Side-chain swaps in a minibinder against a Glomeraceae HTH myb-type domain-containing protein

The target is an HTH myb-type domain-containing protein from Glomeraceae, possibly a single domain of it: MKKKFSPVVDSIIKRGMSKGDHQPRRFARISKCLPQYNPKQIRNRWREKLDPNLCHDPLSEREKQFIIQWISISKMKQKNDRISWVCLRHDLKTKFYITRPENVLKNYWYSRQRRLGEPAREGPSNKPAIPYLLNY

The starting minibinder has 70 residues: SERARRRMRRRLERLFRRILVEQGISPSSAEGRERLAEAFAMAETMLYDELDYKDPPLAALRRRMLRAAQ

Structure prediction before any mutation:
């Protein structure tokens, strides 16, 4: 049951969000206008793509440093590899007044971990597994 | 305990110095010292319950609320 977000659906989401209400129930309300989508799908579309406050510029060096430090400190507390991207995004917005898609933060961290040669990195990868697939 | 706090601060210093070196920033430079100060401020906020003896369960809740709100 895979559904695309069309420009019309995106416009409906944007209009619903622009009524000056930041409450989580707003996604549930918008979902009633778009019965093919649940509130989580609408929230994810908003938070990753549609929010006009999103910054799509490259991460600054200060933001990169913050991400590395934040994650490193968080790991000292919990002794596991689970990272709260929601909390990181929130704290980054508090520090820099910049709202980033969570996927940008995630991609930066795992790209860095790969460059550092982490031996146990088995998470998702954007690199093609077999180079000949790119050429053919 | 104060002994545990001193041990945690030493671990944090080693970690932050390593991160700066990986980023090409000398920890002894003016920029390095500024970033270390910012890093320690962040760590004190994030590790609040490890550094606060008054009411650890309340401190942990307050930290979660600050993360969610900010």
């Amino acid at each position: 049951m895979k559904k695309k977000f069309s420009p019309v659906v995106d416009s409906i989401i944007k209009r619903g969000m622009s009524k000056g209400d930041h409450q989580p129930r707003r996604f549930a309300r918008i979902s009633k206008c778009l019965p093919q989508y649940n509130p989580k799908q609408i929230r994810n579309r908003w938070r990753e793509k549609l929010d006009p406050n999103l910054c799509h510029d490259p991460l600054s060096e200060r933001e990169k440093q913050f991400i590395i430090q934040w994650i490193s400190i968080s790991k000292m507390k919990q002794k596991n590899d689970r990272i709260s991207w929601v909390c990181l995004r929130h704290d980054l917005k508090t520090k820099f007044y910049i709202t980033r898609p969570e996927n940008v933060l995630k991609n930066y961290w795992y790209s860095r971990q790969r460059r550092l040669g982490e031996p146990a990195r088995e998470g998702p990868s954007n690199k093609p597994a077999i180079p000949y697939l790119l050429n053919y | 305990s104060e002994r545990a706090r001193r041990r945690m601060r030493r671990r944090l210093e080693r970690l932050f110095r390593r991160i700066l070196v990986e980023q090409g920033i000398s920890p002894s430079s003016a920029e390095g010292r500024e970033r270390l100060a910012e890093a320690f401020a962040m760590a004190e906020t994030m590790l609040y319950d490890e550094l606060d003896y008054k009411d650890p369960p309340l401190a942990a809740l307050r930290r979660r609320m600050l993360r969610a709100a900010q």

Every structure and every effect on binding described here comes from computation, not measurement.

The first round swaps binder E38, in helix 2, for lysine. Binding-wise, the E38K variant is predicted to be severely impaired. E38 forms a salt bridge with target R62, and with lysine in its place the binder cannot be confidently positioned on the target. The likely cause is the charge reversal, which turns an attraction into a repulsion. The starting design remains the parent sequence, the best design so far and the one on which the next swap is made.

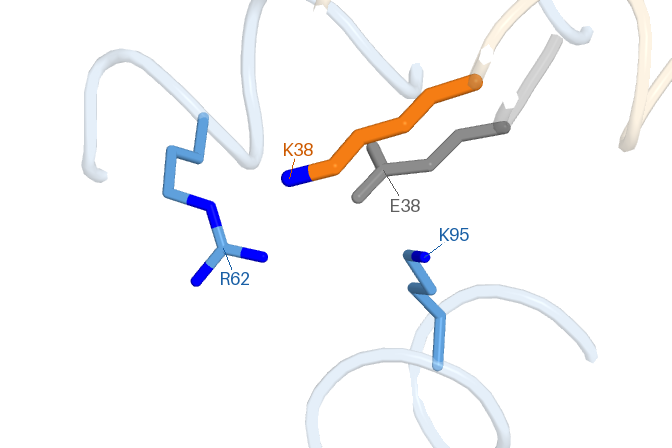
E38K beside target R62 and K95, with the old side chain in gray, the new one in orange and target residues in blue. The close-ups each come from a single predicted structure, whose polar contacts are dashed; the text follows the consensus of the predictions, so the two can differ.

With R11L, in helix 1, the binder is expected to bind less tightly. Binder R11 rests against target M76, whereas the variant has no reliable bound model. Leucine might seem a natural partner for methionine, but arginine may serve better because its long stem can reach M76 while its charged tip stays in water. R11 is kept.

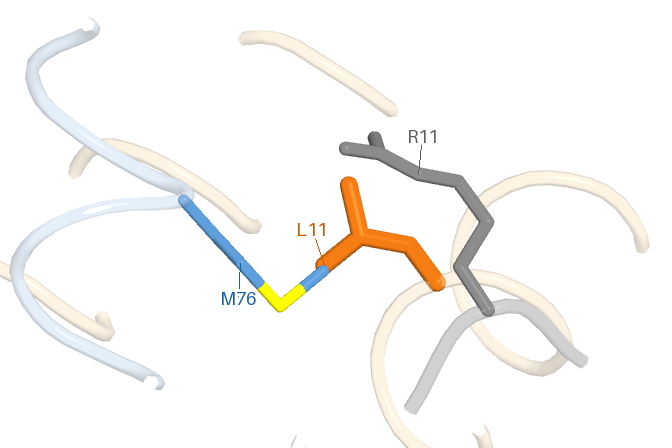
R11L near target M76, with the variant laid onto the parent's pose.

The next round pairs P27S, in a binder loop, with A68R, in helix 3. This variant's modelled grip on the target is far looser than before. Neither original residue makes a lasting contact with the target, and the variant's placement is uncertain, so contacts do not explain the loss. The effects of the two swaps cannot be separated, and both are dropped.

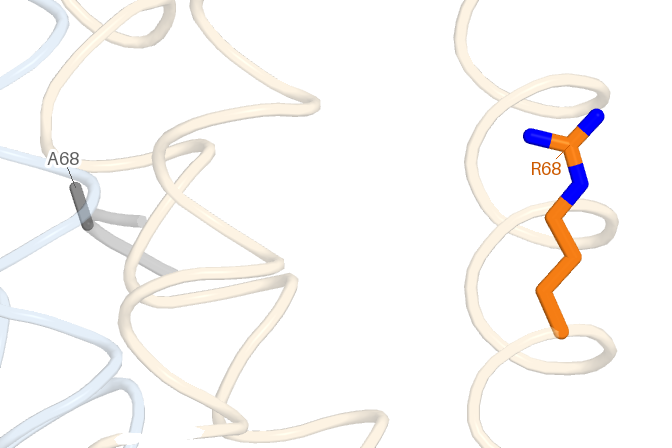
A68R, with the variant laid onto the parent's pose and no target residue near enough to draw.

Computed against the parent sequence, L15Y in helix 1 is negative for binding. Binder L15 sits against target S72, and no dependable pose emerges with tyrosine. Although a tyrosine hydroxyl could in principle hydrogen-bond to serine, the larger, rigid ring may not fit the space that leucine occupies. The parent keeps L15.

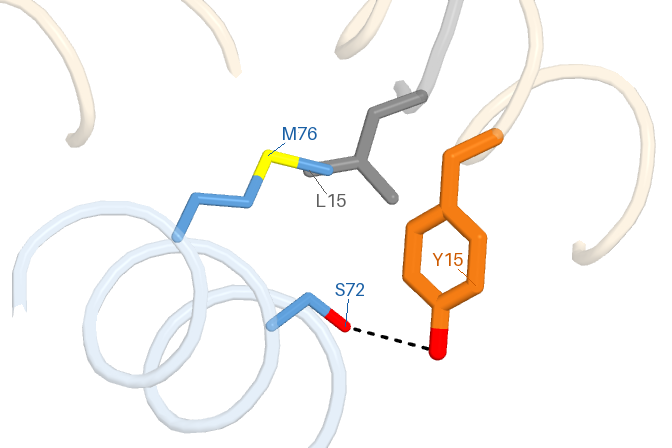
L15Y with target S72 and M76.

Swapping in E22L, in helix 1, is predicted to leave an about equally good binder. The salt bridge from binder E22 to target R112 disappears, and leucine finds no steady partner. The pose also shifts: binder R63 meets target C87, binder Q70 gains a backbone hydrogen bond with target R26, and binder R35 is no longer close to the like charge of target R62. These changes may offset the lost bridge. The swap is not carried forward.

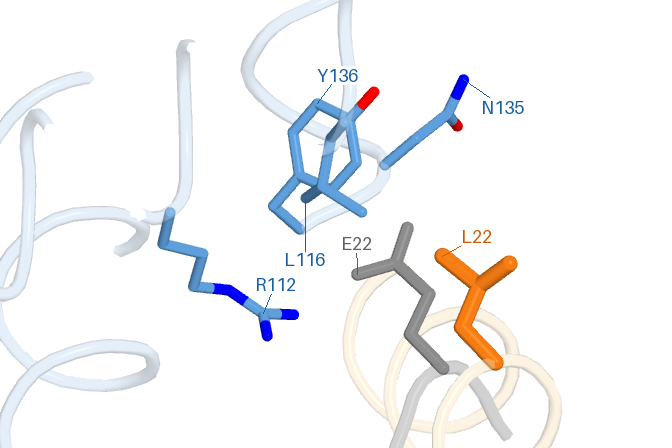
E22L with target R112, L116, N135 and Y136.

Predicted binding with E34R, in helix 2, worsens sharply. Binder E34 has no stable contact with the target and the variant cannot be placed reliably, so no broken interaction accounts for the result. One possibility is local charge, since in this parent the neighboring binder R35 already lies near target R62, and another arginine could add to the repulsion. The parent sequence stays as it is.

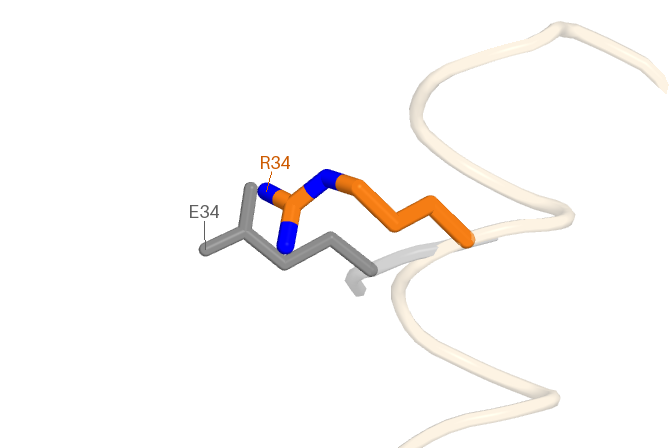
E34R, with the variant superimposed on the parent's pose and no target residue within drawing range.

In terms of computed binding, the M46Q variant is impaired. Binder M46, in helix 2, lies across target W70, I73 and S74, while the glutamine version yields no trustworthy pose. Glutamine is close to methionine in length, but its polar amide is probably a poor match for the nonpolar surfaces of tryptophan and isoleucine. M46 is retained.

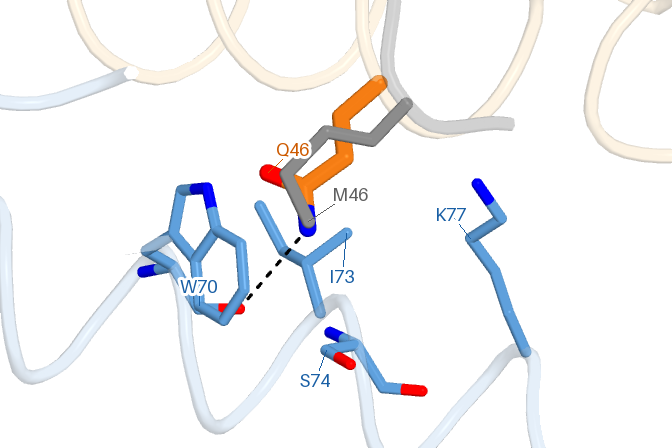
M46Q with target W70, I73, S74 and K77.

With D49E, in helix 2, the binder is expected to bind about as tightly as before. The pose moves, but neither aspartate nor glutamate holds a contact with the target. Keeping the charge and adding a methylene group appears to matter little here, and the parent keeps D49.

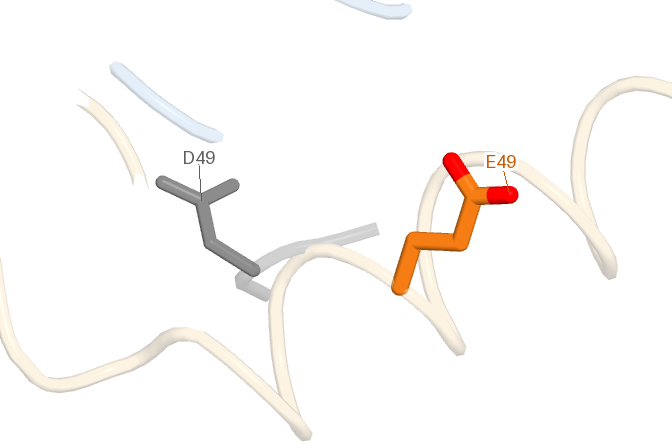
D49E, with the old binder laid onto the new pose and no target residue close enough to show.

The M8R variant's predicted grip is essentially no tighter or looser than before. Binder M8, in helix 1, only grazes target M76, and arginine does the same despite a shift in pose. A position on the rim of the interface can plausibly accept either a nonpolar or a charged side chain. The swap is not adopted.

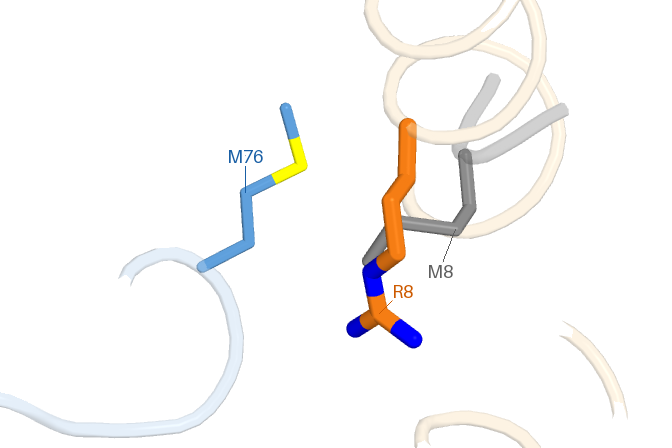
M8R beside target M76.

Computed against the parent sequence, R35Q in helix 2 is strongly positive for binding. Binder R35 places a positive charge close to target R62. Glutamine is neutral, and it both hydrogen-bonds to target Q65 and nestles against it. Elsewhere, binder Q23 picks up a hydrogen bond to target R112. The gain probably comes from replacing a repulsion with a well-matched polar contact, as amides can both donate and accept hydrogen bonds. The R35Q variant becomes the parent sequence.

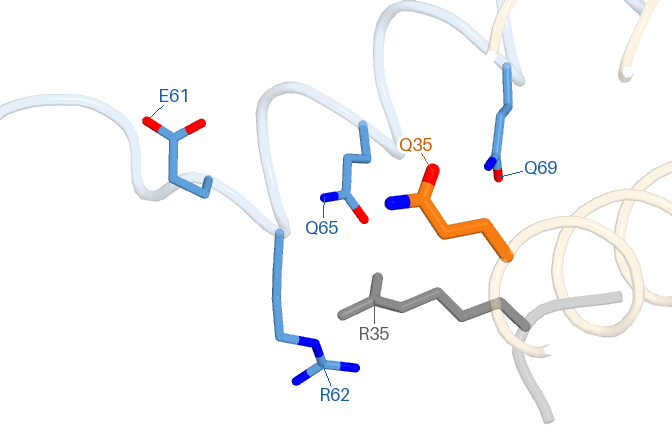
R35Q with target E61, R62, Q65 and Q69.

Swapping E22A into this new parent is expected to make it a weaker binder. Target R112 loses both its salt bridge with binder E22 and its hydrogen bond with binder Q23. Binder A22, R18 and I19 now lean on target Y136, which apparently does not make up the difference. Leucine is tolerated at this position in the earlier parent, so the cost of losing the bridge may depend on the replacement and on how the binder resettles. E22 stays.

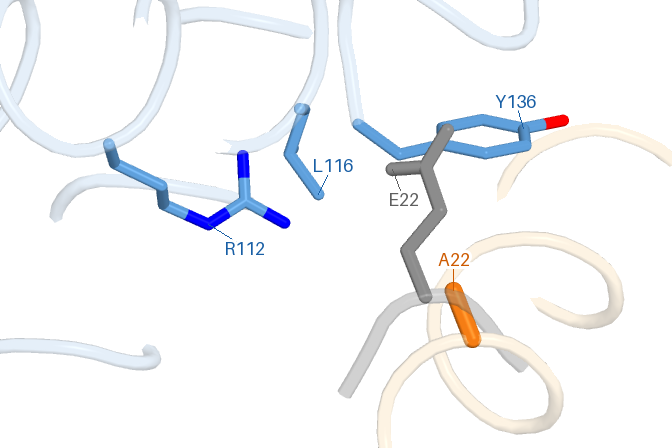
E22A with target R112, L116 and Y136.

Modelled binding with M42W, in helix 2, worsens greatly. Tryptophan touches the same target residues as methionine, namely F66, Q69, W70 and I73, but the pose shifts. Binder Q35 and A39 lose their packing against target Q65 and Q69, respectively, and binder Q23 loses its hydrogen bond to target R112, while binder L66 gains a contact with target V86. The bulky ring seems to push neighboring parts of helix 2 out of place. The swap is discarded.

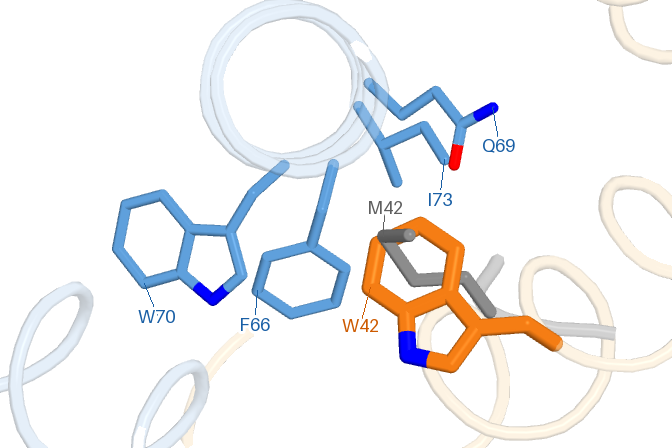
M42W with target F66, Q69, W70 and I73.

Binding-wise, the M42V variant is predicted to be heavily impaired. Where methionine reaches into the largely nonpolar patch around target F66, W70 and I73, valine gives no convincing bound arrangement. It is probably too short to fill the site, and its branching next to the backbone is also less favorable in a helix. The parent is unchanged.

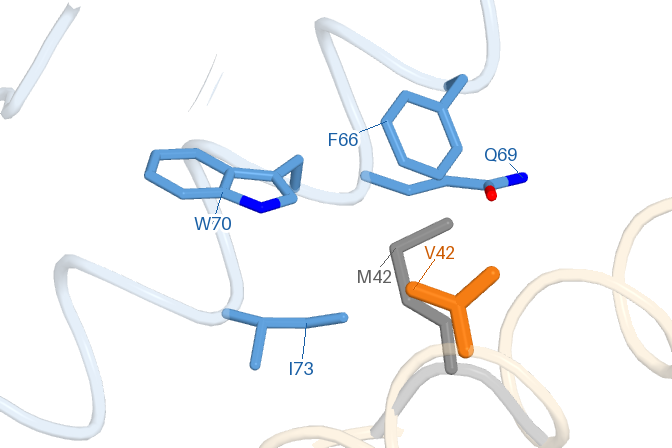
M42V with target F66, Q69, W70 and I73.

With L47D, in helix 2, the binder is expected to bind far less tightly. Binder L47 presses against target I73 and K77, and the variant's position on the target is unresolved. Aspartate could in principle pair with the lysine, but it probably strips nonpolar cover from I73 and puts a charge where water has limited access. L47 is kept.

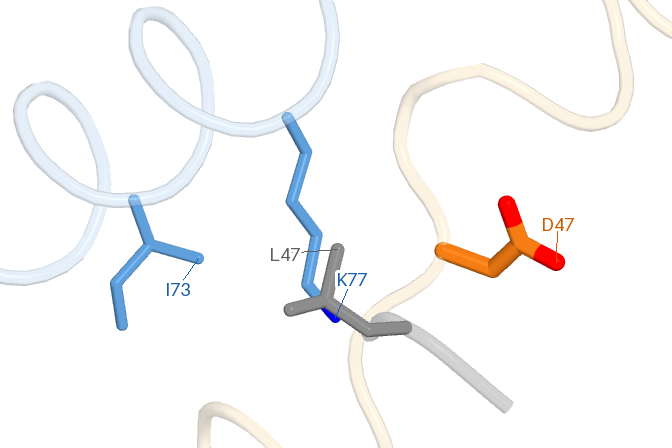
L47D with target I73 and K77.

The V21L variant's computed grip is about the same as before. Neither valine nor leucine at this helix 1 position engages the target consistently. Binder E38 gains a hydrogen bond to target Q65 while binder Q23 loses its bond to target R112, changes that may roughly cancel. The swap is left out.

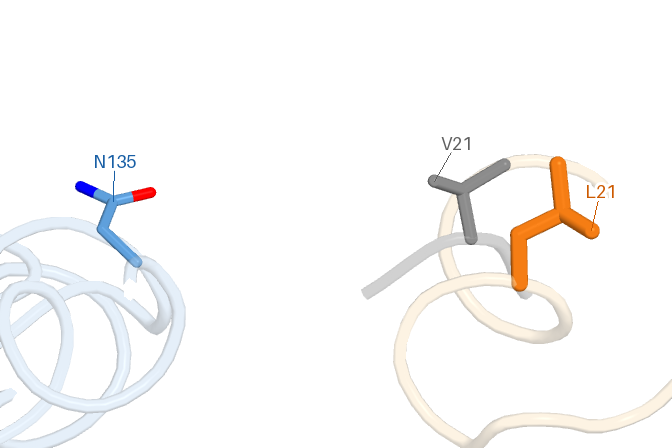
V21L near target N135.

Compared with the parent sequence, M42L is computed to be positive for binding. Leucine keeps methionine's contacts with target F66, Q69, W70 and I73, and the hydrogen bond from binder Q23 to target R112 is lost, so the contacts alone do not explain the gain. Leucine may simply fit better, being longer than valine, smaller than tryptophan and less flexible than methionine. M42L joins R35Q in the parent sequence.

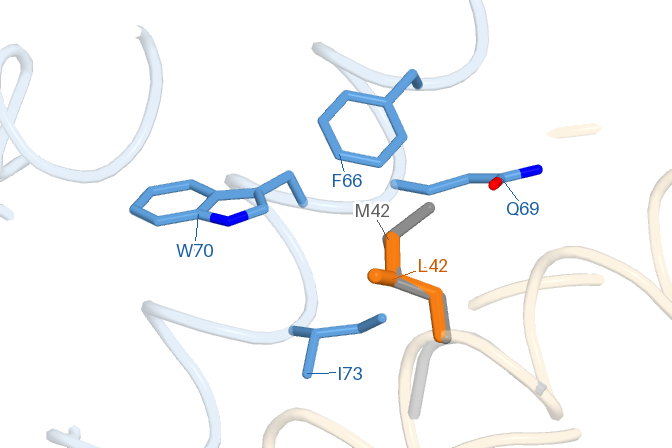
M42L with target F66, Q69, W70 and I73.

Swapping in V21R, in helix 1, together with E34R, in helix 2, is predicted to give a stronger binder. Binder R21, like the valine before it, has no steady partner on the target. Binder R34 hydrogen-bonds to target Q65, which E34 does not, although it also comes near the like charge of target R62. E34R alone is strongly unfavorable in the starting design, and the removal of the neighboring charge by R35Q may be what makes it acceptable now. Neither swap is tested alone in this parent, so neither can take the credit. Both are carried forward.

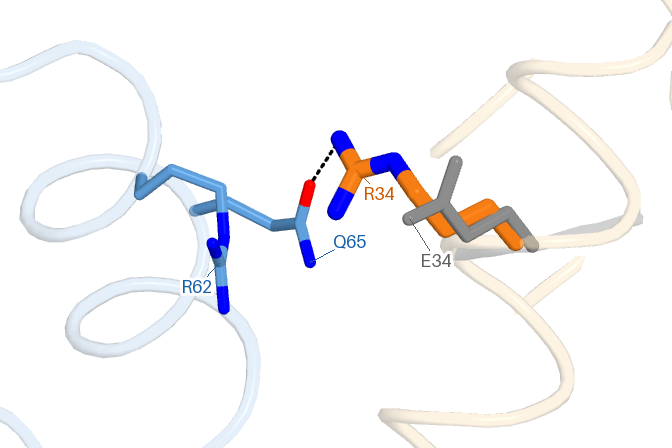
E34R with target R62 and Q65.

The best design overall carries V21R, E34R, R35Q and M42L. Its interface is modelled with confidence, and it is predicted to bind far better than the start. Its sequence is: SERARRRMRRRLERLFRRILREQGISPSSAEGRRQLAEAFALAETMLYDELDYKDPPLAALRRRMLRAAQ

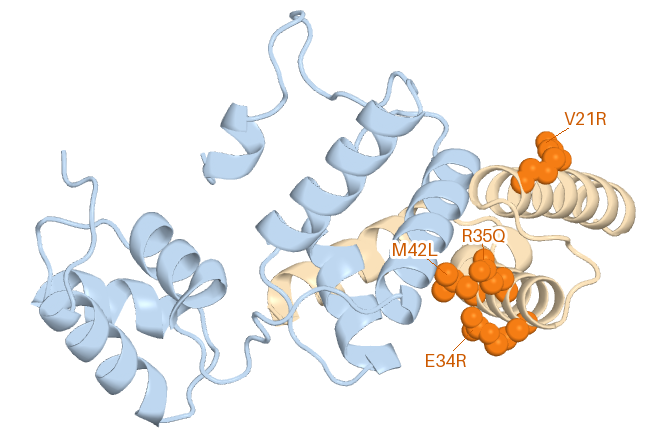
The whole final complex, with the target in pale blue, the binder in pale orange and the side chains that differ from the start as orange spheres.

Against this target, the predictions favor a nonpolar face on binder helix 2 that covers target F66, W70 and I73. Binder L42, M46 and L47 form its core, supported by A43 and by F16 from helix 1. Leucine does best among the residues tried at position 42, where both tryptophan and valine fare much worse. Glutamine at 46 and aspartate at 47 are also disfavored. Along helix 1, binder R11 and L15 lie against the stretch around target S72 and M76, and are preferred to leucine and tyrosine, respectively.

Around that core, the predictions favor acidic partners for the target's basic residues: binder E38 for target R62 and, less strictly, binder E22 for target R112. Binder E50 also pairs with target K77 in the final model, though no swap tests it. Target Q65 is best met by hydrogen-bonding side chains, with a neutral glutamine at binder position 35. Positive charge at binder positions 35 and 38, near target R62, is best avoided, and arginine at 34 is supported only in the company of R21, Q35 and L42. Single swaps at binder positions 8, 21 and 49, which make little or no contact, leave predicted binding about where it is.